# Binding a mixed polar and nonpolar surface on SdhE

The site on SdhE, an FAD assembly factor from Gammaproteobacteria, posed a familiar chemical problem: its nonpolar side chains lay among charged ones. A binder had to cover the former without cutting the latter off from water or a polar partner.

Target sequence: MSERLKKGYLQWRCRRGTKELDVILIRFMDNHYEQMSDDELLDFDRLLDNQDTLLWDWFCGHLVPENKNDKHLVHKINPKLADKV

Starting minibinder, 66 residues: PSQLERDLQEVIDHIRDMDLSPRVRRRAIARVRRFARENVGKIDIIDLLIHSVASVRALRAAEANQ

Modelled complex:
Amino acid sequence: MSERLKKGYLQWRCRRGTKELDVILIRFMDNHYEQMSDDELLDFDRLLDNQDTLLWDWFCGHLVPENKNDKHLVHKINPKLADKV
Amino acid sequence: PSQLERDLQEVIDHIRDMDLSPRVRRRAIARVRRFARENVGKIDIIDLLIHSVASVRALRAAEANQ
């Protein structure tokens, strides 16, 4: 039995109260949910447990996630960061 | 309209909803429009948002120092 996280649940989690993050995260879910694996969705749910200031610093490239799954998702959210070593 | 134009309008609408003085709001919108115009084909919504945050911060700081 698949335990795929529902799009509506993740969209609700994407509403952070920081308008810039809301736009980034909700647009990401709208555009990518259907193509993401169940495991990637679980990783995304865990990514959303991080504080808003850390998420912002990751998405704009001020910090690089140490966790490999977080780094993968951050690069999927902002592909321009994927060109960095 | 192009995807860049739709994304720009979304960022402009966000700036209009912020609690800013009319001067800061007007100037922040002008900066984001200029940034988008100068970078056609090179930027996406995240670049627009990063530029917007930086612009608002700079304009607020300048206004506070007057």
């Amino acid at each position: 039995m698949s335990e795929r996280l529902k799009k509506g649940y993740l969209q609700w989690r994407c509403r952070r109260g920081t308008k810039e993050l809301d736009v980034i995260l909700i647009r990401f879910m709208d555009n990518h949910y259907e193509q993401m694996s169940d495991d990637e969705l679980l990783d995304f749910d865990r990514l959303l447990d991080n504080q808003d200031t850390l998420l912002w610093d990751w998405f704009c490239g001020h910090l690089v996630p140490e966790n490999k799954n977080d780094k993968h998702l951050v690069h999927k959210i902002n592909p321009k960061l994927a060109d960095k070593v | 309209p192009s995807q860049l134009e739709r994304d720009l309008q979304e960022v402009i609408d966000h700036i209009r909803d912020m609690d800013l003085s009319p001067r800061v709001r007007r100037r922040a919108i002008a900066r984001v429009r200029r940034f988008a115009r100068e970078n056609v084909g090179k930027i996406d919504i995240i670049d627009l948002l990063i530029h917007s945050v930086a612009s608002v911060r700079a304009l607020r700081a300048a206004e506070a120092n007057q």

The binder's helix 3 lay against target V23, I24, W56 and C60, while helix 1 and a loop reached the target's charged K19, E20, R27 and K80. All structures and binding effects here were predicted by computation, not measured in a laboratory.

## The nonpolar face of helix 3

Round 1 tried M18N+I50Y. Binder M18, in a loop, had no lasting target contact, while I50 in helix 3 rested on target W56 and C60. The predicted binding call was a large loss. No reliable bound arrangement emerged. Tyrosine may have crowded the interface, but neither swap was tested alone.

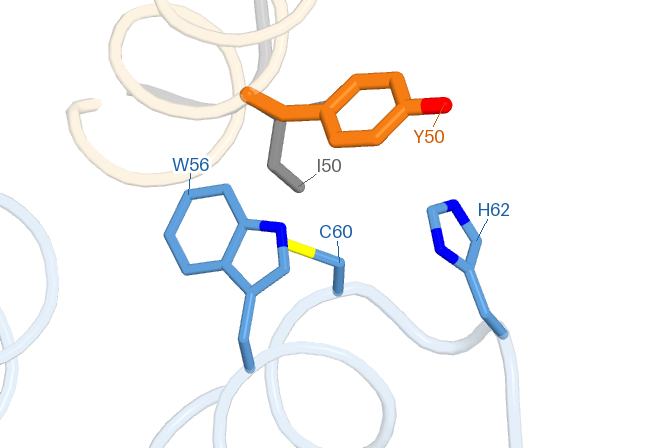
I50Y beside target W56, C60 and H62, with the old side chain gray, the new one orange and target residues blue. Here and below, any dashes link polar atoms that lie close in one sampled model; only those that persist from model to model count as bonds in the text.

Round 2 made I46V in helix 3, where isoleucine touched target I24, I77 and N78. With this swap included, the binder was expected to outbind the start, and it became the running best. Valine kept target I24 and N78 but let go of I77, suggesting that a smaller branched side chain fitted more comfortably.

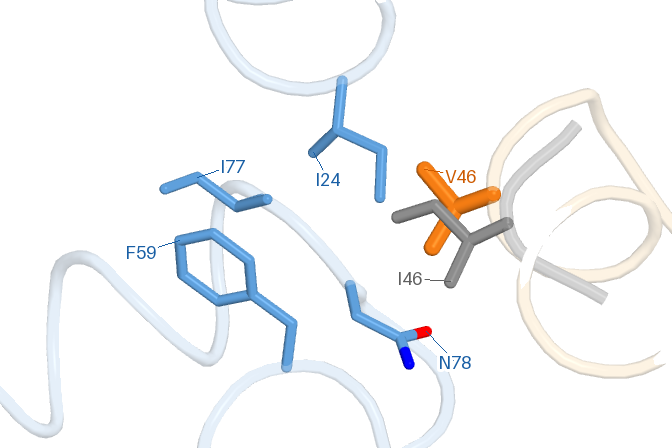
I46V with target I24, F59, I77 and N78.

Round 3 tried L49Y, replacing a helix 3 leucine nestled against target E20, V23 and I24. My read of the prediction: probably a large loss in affinity. Tyrosine traded target I24 for K19, and binder H14 stopped packing against target E20. The ring was probably too bulky for this space.

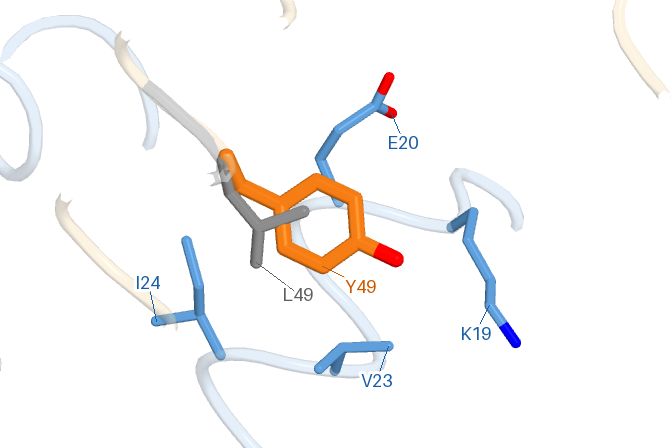
L49Y among target K19, E20, V23 and I24.

Round 4 combined E10A+V46I. Binder E10, in helix 1, formed a salt bridge with target R27, and V46 touched target I24 and N78. Modelled effect on the binder's hold: much looser. Alanine lost the bridge, while isoleucine regained target I77. Undoing round 2 likely contributed, though each swap's share was unknown.

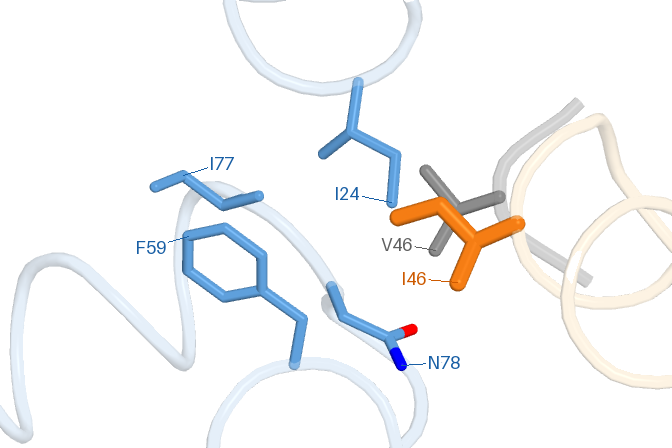
V46I near target I24, F59, I77 and N78.

Round 5 replaced the same bridging glutamate and packed valine through E10I+V46T. The computed call was essentially no change, and neither swap was kept. Isoleucine only grazed target R27, while threonine preserved valine's contacts. The E10 bridge thus seemed dispensable, at least in this pairing.

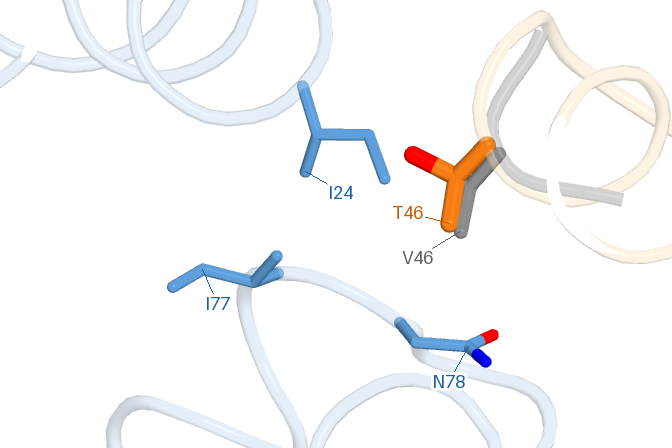
V46T beside target I24, I77 and N78.

Round 6 made L49T, at the leucine lying on target E20, V23 and I24. With threonine included, the binder was predicted to underperform the running best. It exchanged target V23 for W56, and binder H14 lost its packing against target E20. A short, polar side chain probably filled the space less well.

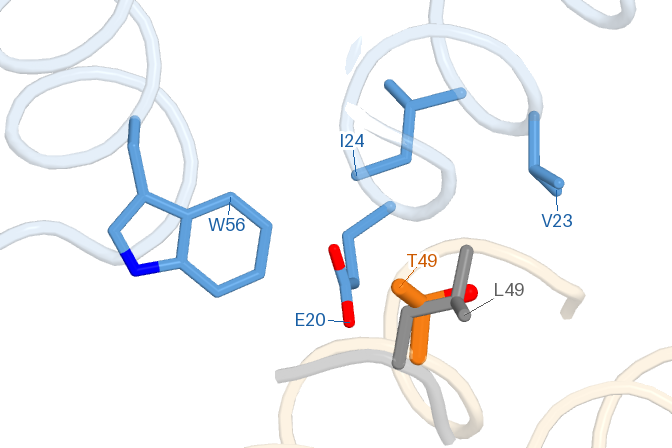
L49T with target E20, V23, I24 and W56.

Round 7 tried V46Y, where valine met target I24 and N78. My read of the model: probably a steep drop in affinity. The binder could not be placed with confidence, consistent with too little room for a ring.

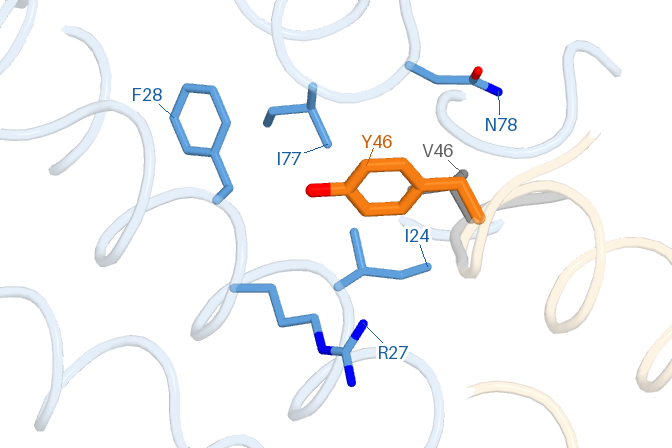
V46Y among target I24, R27, F28, I77 and N78.

Round 8 made V53L, lengthening a helix 3 side chain that touched target E20 and W56. Predicted effect on the hold: much looser. No dependable complex emerged. Valine may already have filled this spot, leaving little room for leucine's longer reach.

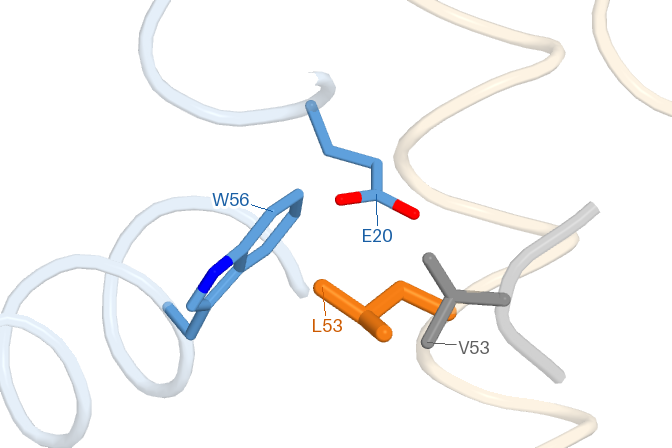
V53L beside target E20 and W56.

## Around the target's E20 and K80

Round 9 tried S52M, at a helix 3 serine with no regular target partner. The predicted binding call was a gain, so S52M joined I46V in the running best. Methionine reached target E20, and binder I50 picked up target F59. The flexible, uncharged chain plausibly covered the glutamate's carbon stem, since even charged residues offer nonpolar surface.

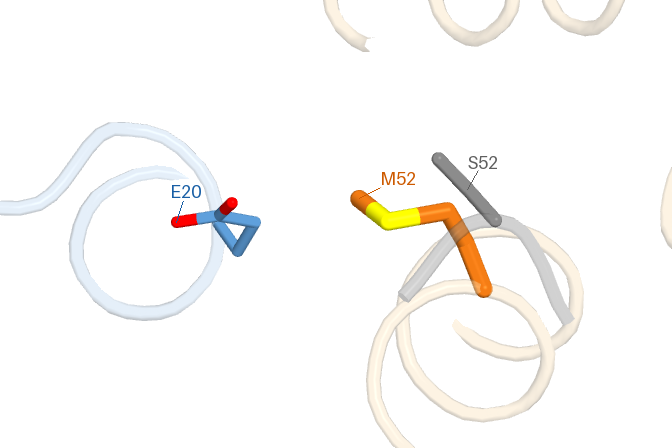
S52M next to target E20.

Round 10 combined D47Q+R57Y in helix 3. Binder D47 packed and formed a salt bridge with target K80, while binder R57 bridged to target D57. With both swaps included, the binder was expected to fall far short of the running best. Glutamine still touched target K80, but both bridges vanished and tyrosine found no steady partner. Lost charge pairing was the likely cost, though neither swap could be singled out.

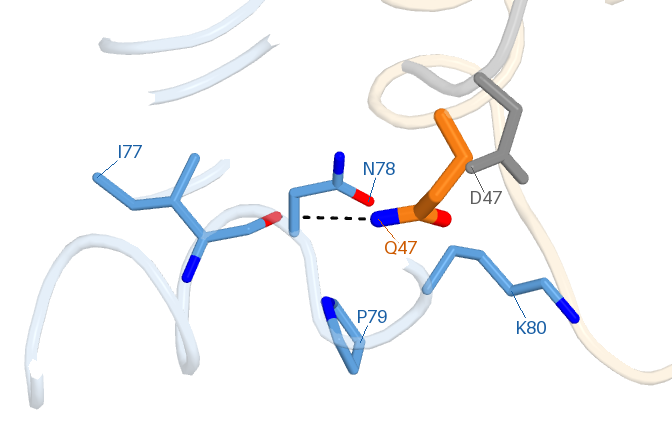
D47Q with target I77, N78, P79 and K80.

Round 11 made L49E, where leucine covered target E20, V23 and I24. My read of the computation: probably much lower affinity. Glutamate kept target V23 and I24 and bridged to R27, but among several shifts, binder H14 lost both its hydrogen bond and its packing with target E20. The new bridge apparently could not repay placing a charge against nonpolar surface and near another acid.

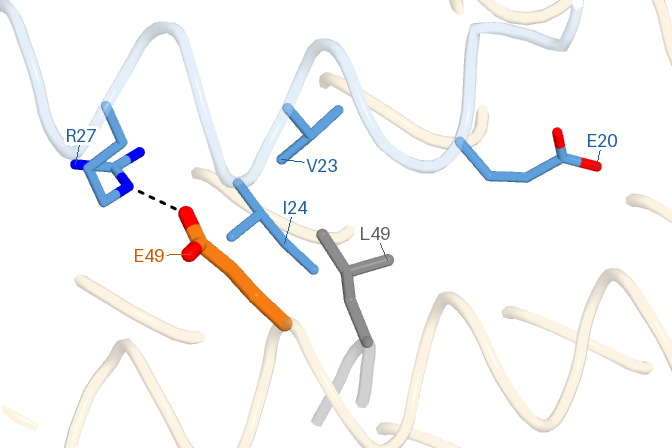
L49E among target E20, V23, I24 and R27.

Round 12 tried M52R, replacing the methionine that lay against target E20. Modelled effect on the hold: far looser. Arginine kept that contact and added a salt bridge, while binder H14 lost its packing there. It may have unsettled the histidine, and an ion pair often fails to offset the cost of shedding water.

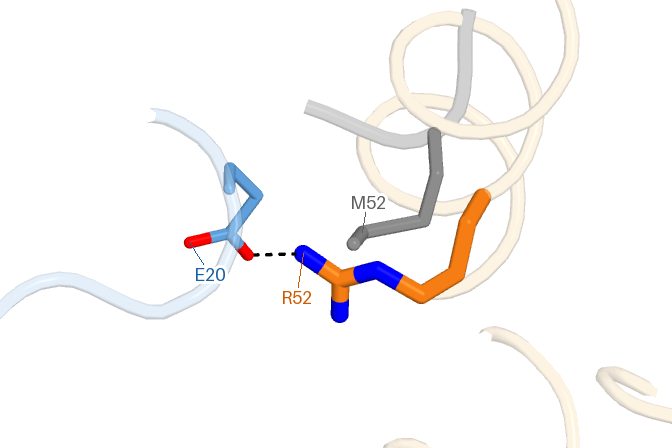
M52R beside target E20.

Round 13 made D47Y, at the aspartate paired with target K80. The computed call was a large loss. Tyrosine leaned on target P79 and K80 without a bridge. Binder K42 lost its backbone hydrogen bond to target K80, and binder L49 slipped off target E20. Both lost charge and added bulk may have mattered.

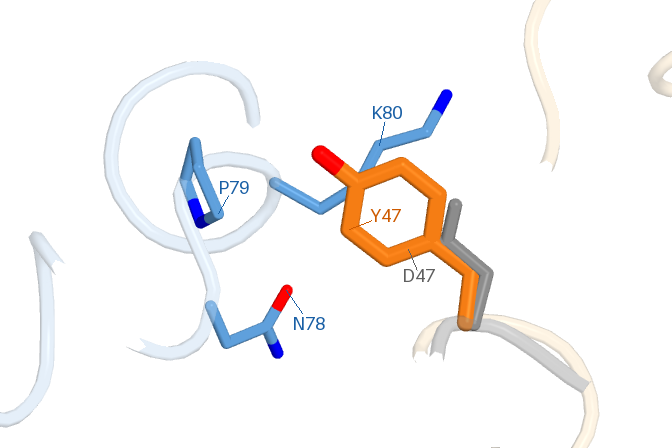
D47Y near target N78, P79 and K80.

## Helix 3 and the loop leading into it

Round 14 combined V46T+A58E in helix 3. Binder V46 by then touched only target I24, and A58 had no persistent contact. With this pair included, the binder was predicted to outbind the running best, and both swaps were carried forward. Threonine kept target I24 and hydrogen-bonded to R27, while E58 found no steady partner. The hydroxyl may have helped, as might longer-range electrostatics from the glutamate, but neither was isolated.

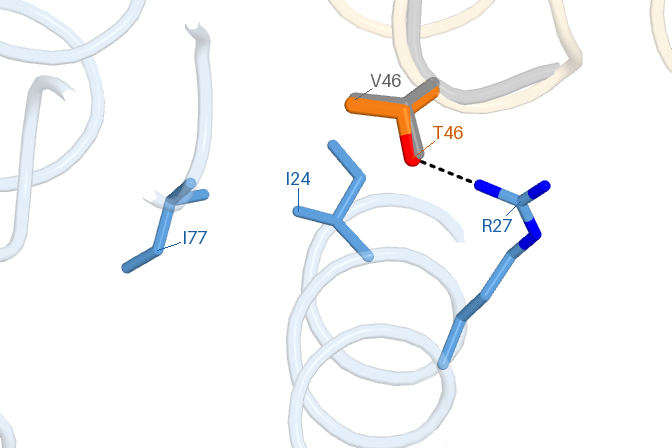
V46T with target I24, R27 and I77.

Round 15 tried K42E, at a loop residue whose backbone hydrogen-bonded to target K80. My read of the prediction: probably no real difference, and the running best stood. The bond survived the charge reversal, presumably because it did not involve the side chain.

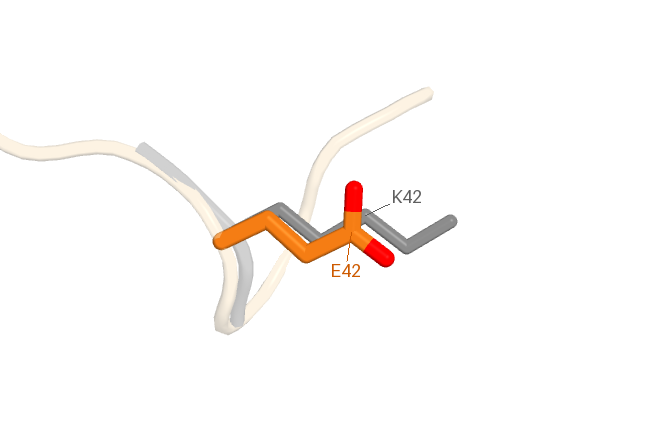
K42E, with no target residue close enough to be drawn.

Round 16 combined L49D+A54V in helix 3. Leucine touched target E20, V23 and I24, and alanine touched target C60. Expected effect on the hold: much looser. The binder had no trustworthy placement. An acid at position 49 echoed round 11, but crowding by valine could also have contributed.

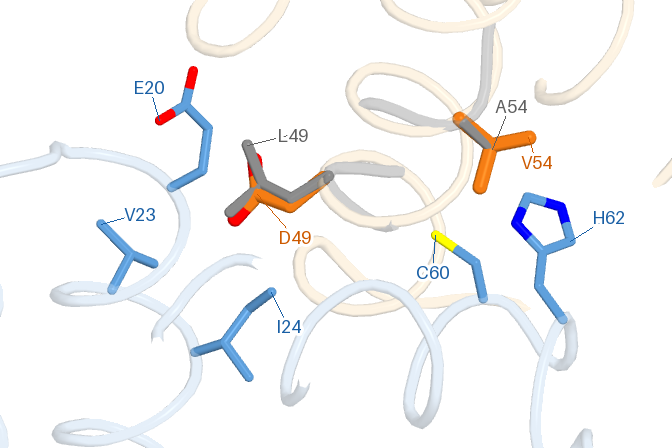
L49D+A54V laid onto the earlier design's pose, with target E20, V23, I24, C60 and H62.

Round 17 made D44G, at a loop aspartate whose salt bridge had moved from target K80 to R27 since the start. The predicted binding call was a large loss. Glycine made no lasting contact, binder T46 lost its hydrogen bond, and binder I50 left target F59 and N78, although binder D7 and E10 now bridged to target R27. Aspartate may have positioned that arginine, and glycine may also have slackened the loop.

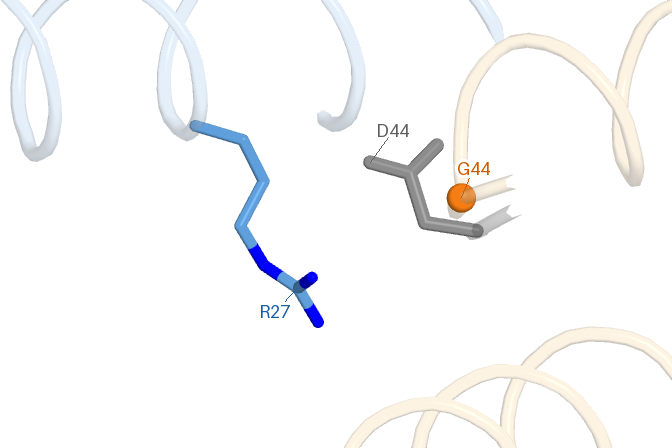
D44G beside target R27.

Round 18 tried L49V, shortening the side chain that spanned target E20, V23 and I24. With valine included, the binder was expected to underperform the running best. Contact with target V23 disappeared and binder M52 left target E20, though binder I50 gained target I24. Nonpolar character without leucine's reach was apparently insufficient.

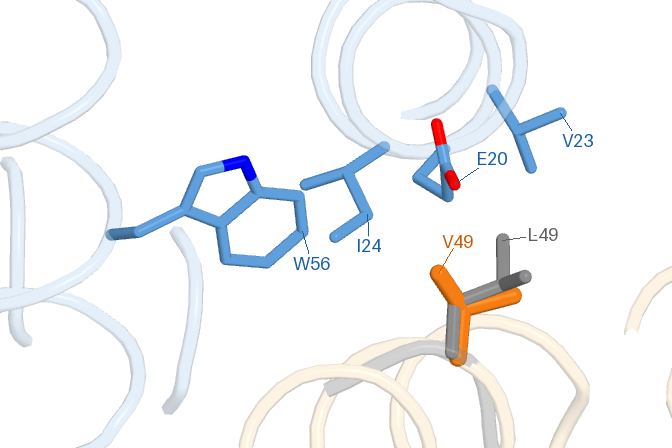
L49V among target E20, V23, I24 and W56.

## The whole interface

The overall best came from round 14 and differed from the start by I46T+S52M+A58E. It was predicted to bind far better than the start, with a confidently modelled interface.

Final sequence: PSQLERDLQEVIDHIRDMDLSPRVRRRAIARVRRFARENVGKIDITDLLIHMVASVRELRAAEANQ

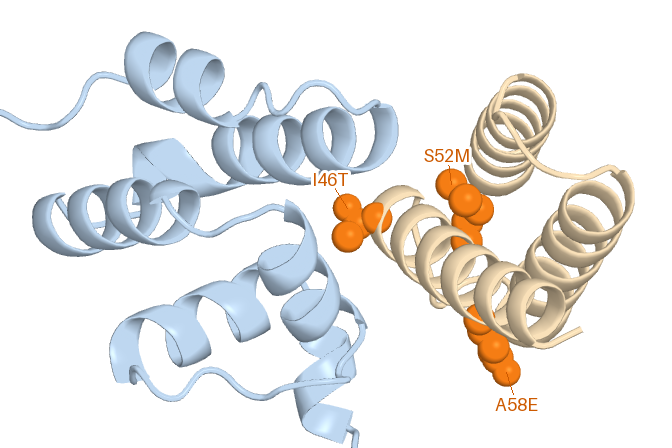
The final complex, with the target pale blue, the binder pale orange and side chains that differ from the start as orange spheres.

The predictions favored a closely fitted helix 3. Leucine at binder position 49, against target E20, V23 and I24, beat shorter, aromatic and acidic replacements. Binder position 46 suited small branched residues, valine or threonine, and position 53 preferred valine to leucine. At position 52, methionine against target E20 beat both serine and arginine. Binder I50 and A54 covered target C60, though each was changed only alongside another swap.

Around this core, the predictions favored keeping binder D44 and D47 opposite target R27 and K80, and binder H14 seated on target E20. Binder R57 also retained its bridge to target D57, while position 42 tolerated either charge. The predictions argued against tyrosine along the contact face, glycine at position 44, and new salt bridges gained at the expense of existing packing.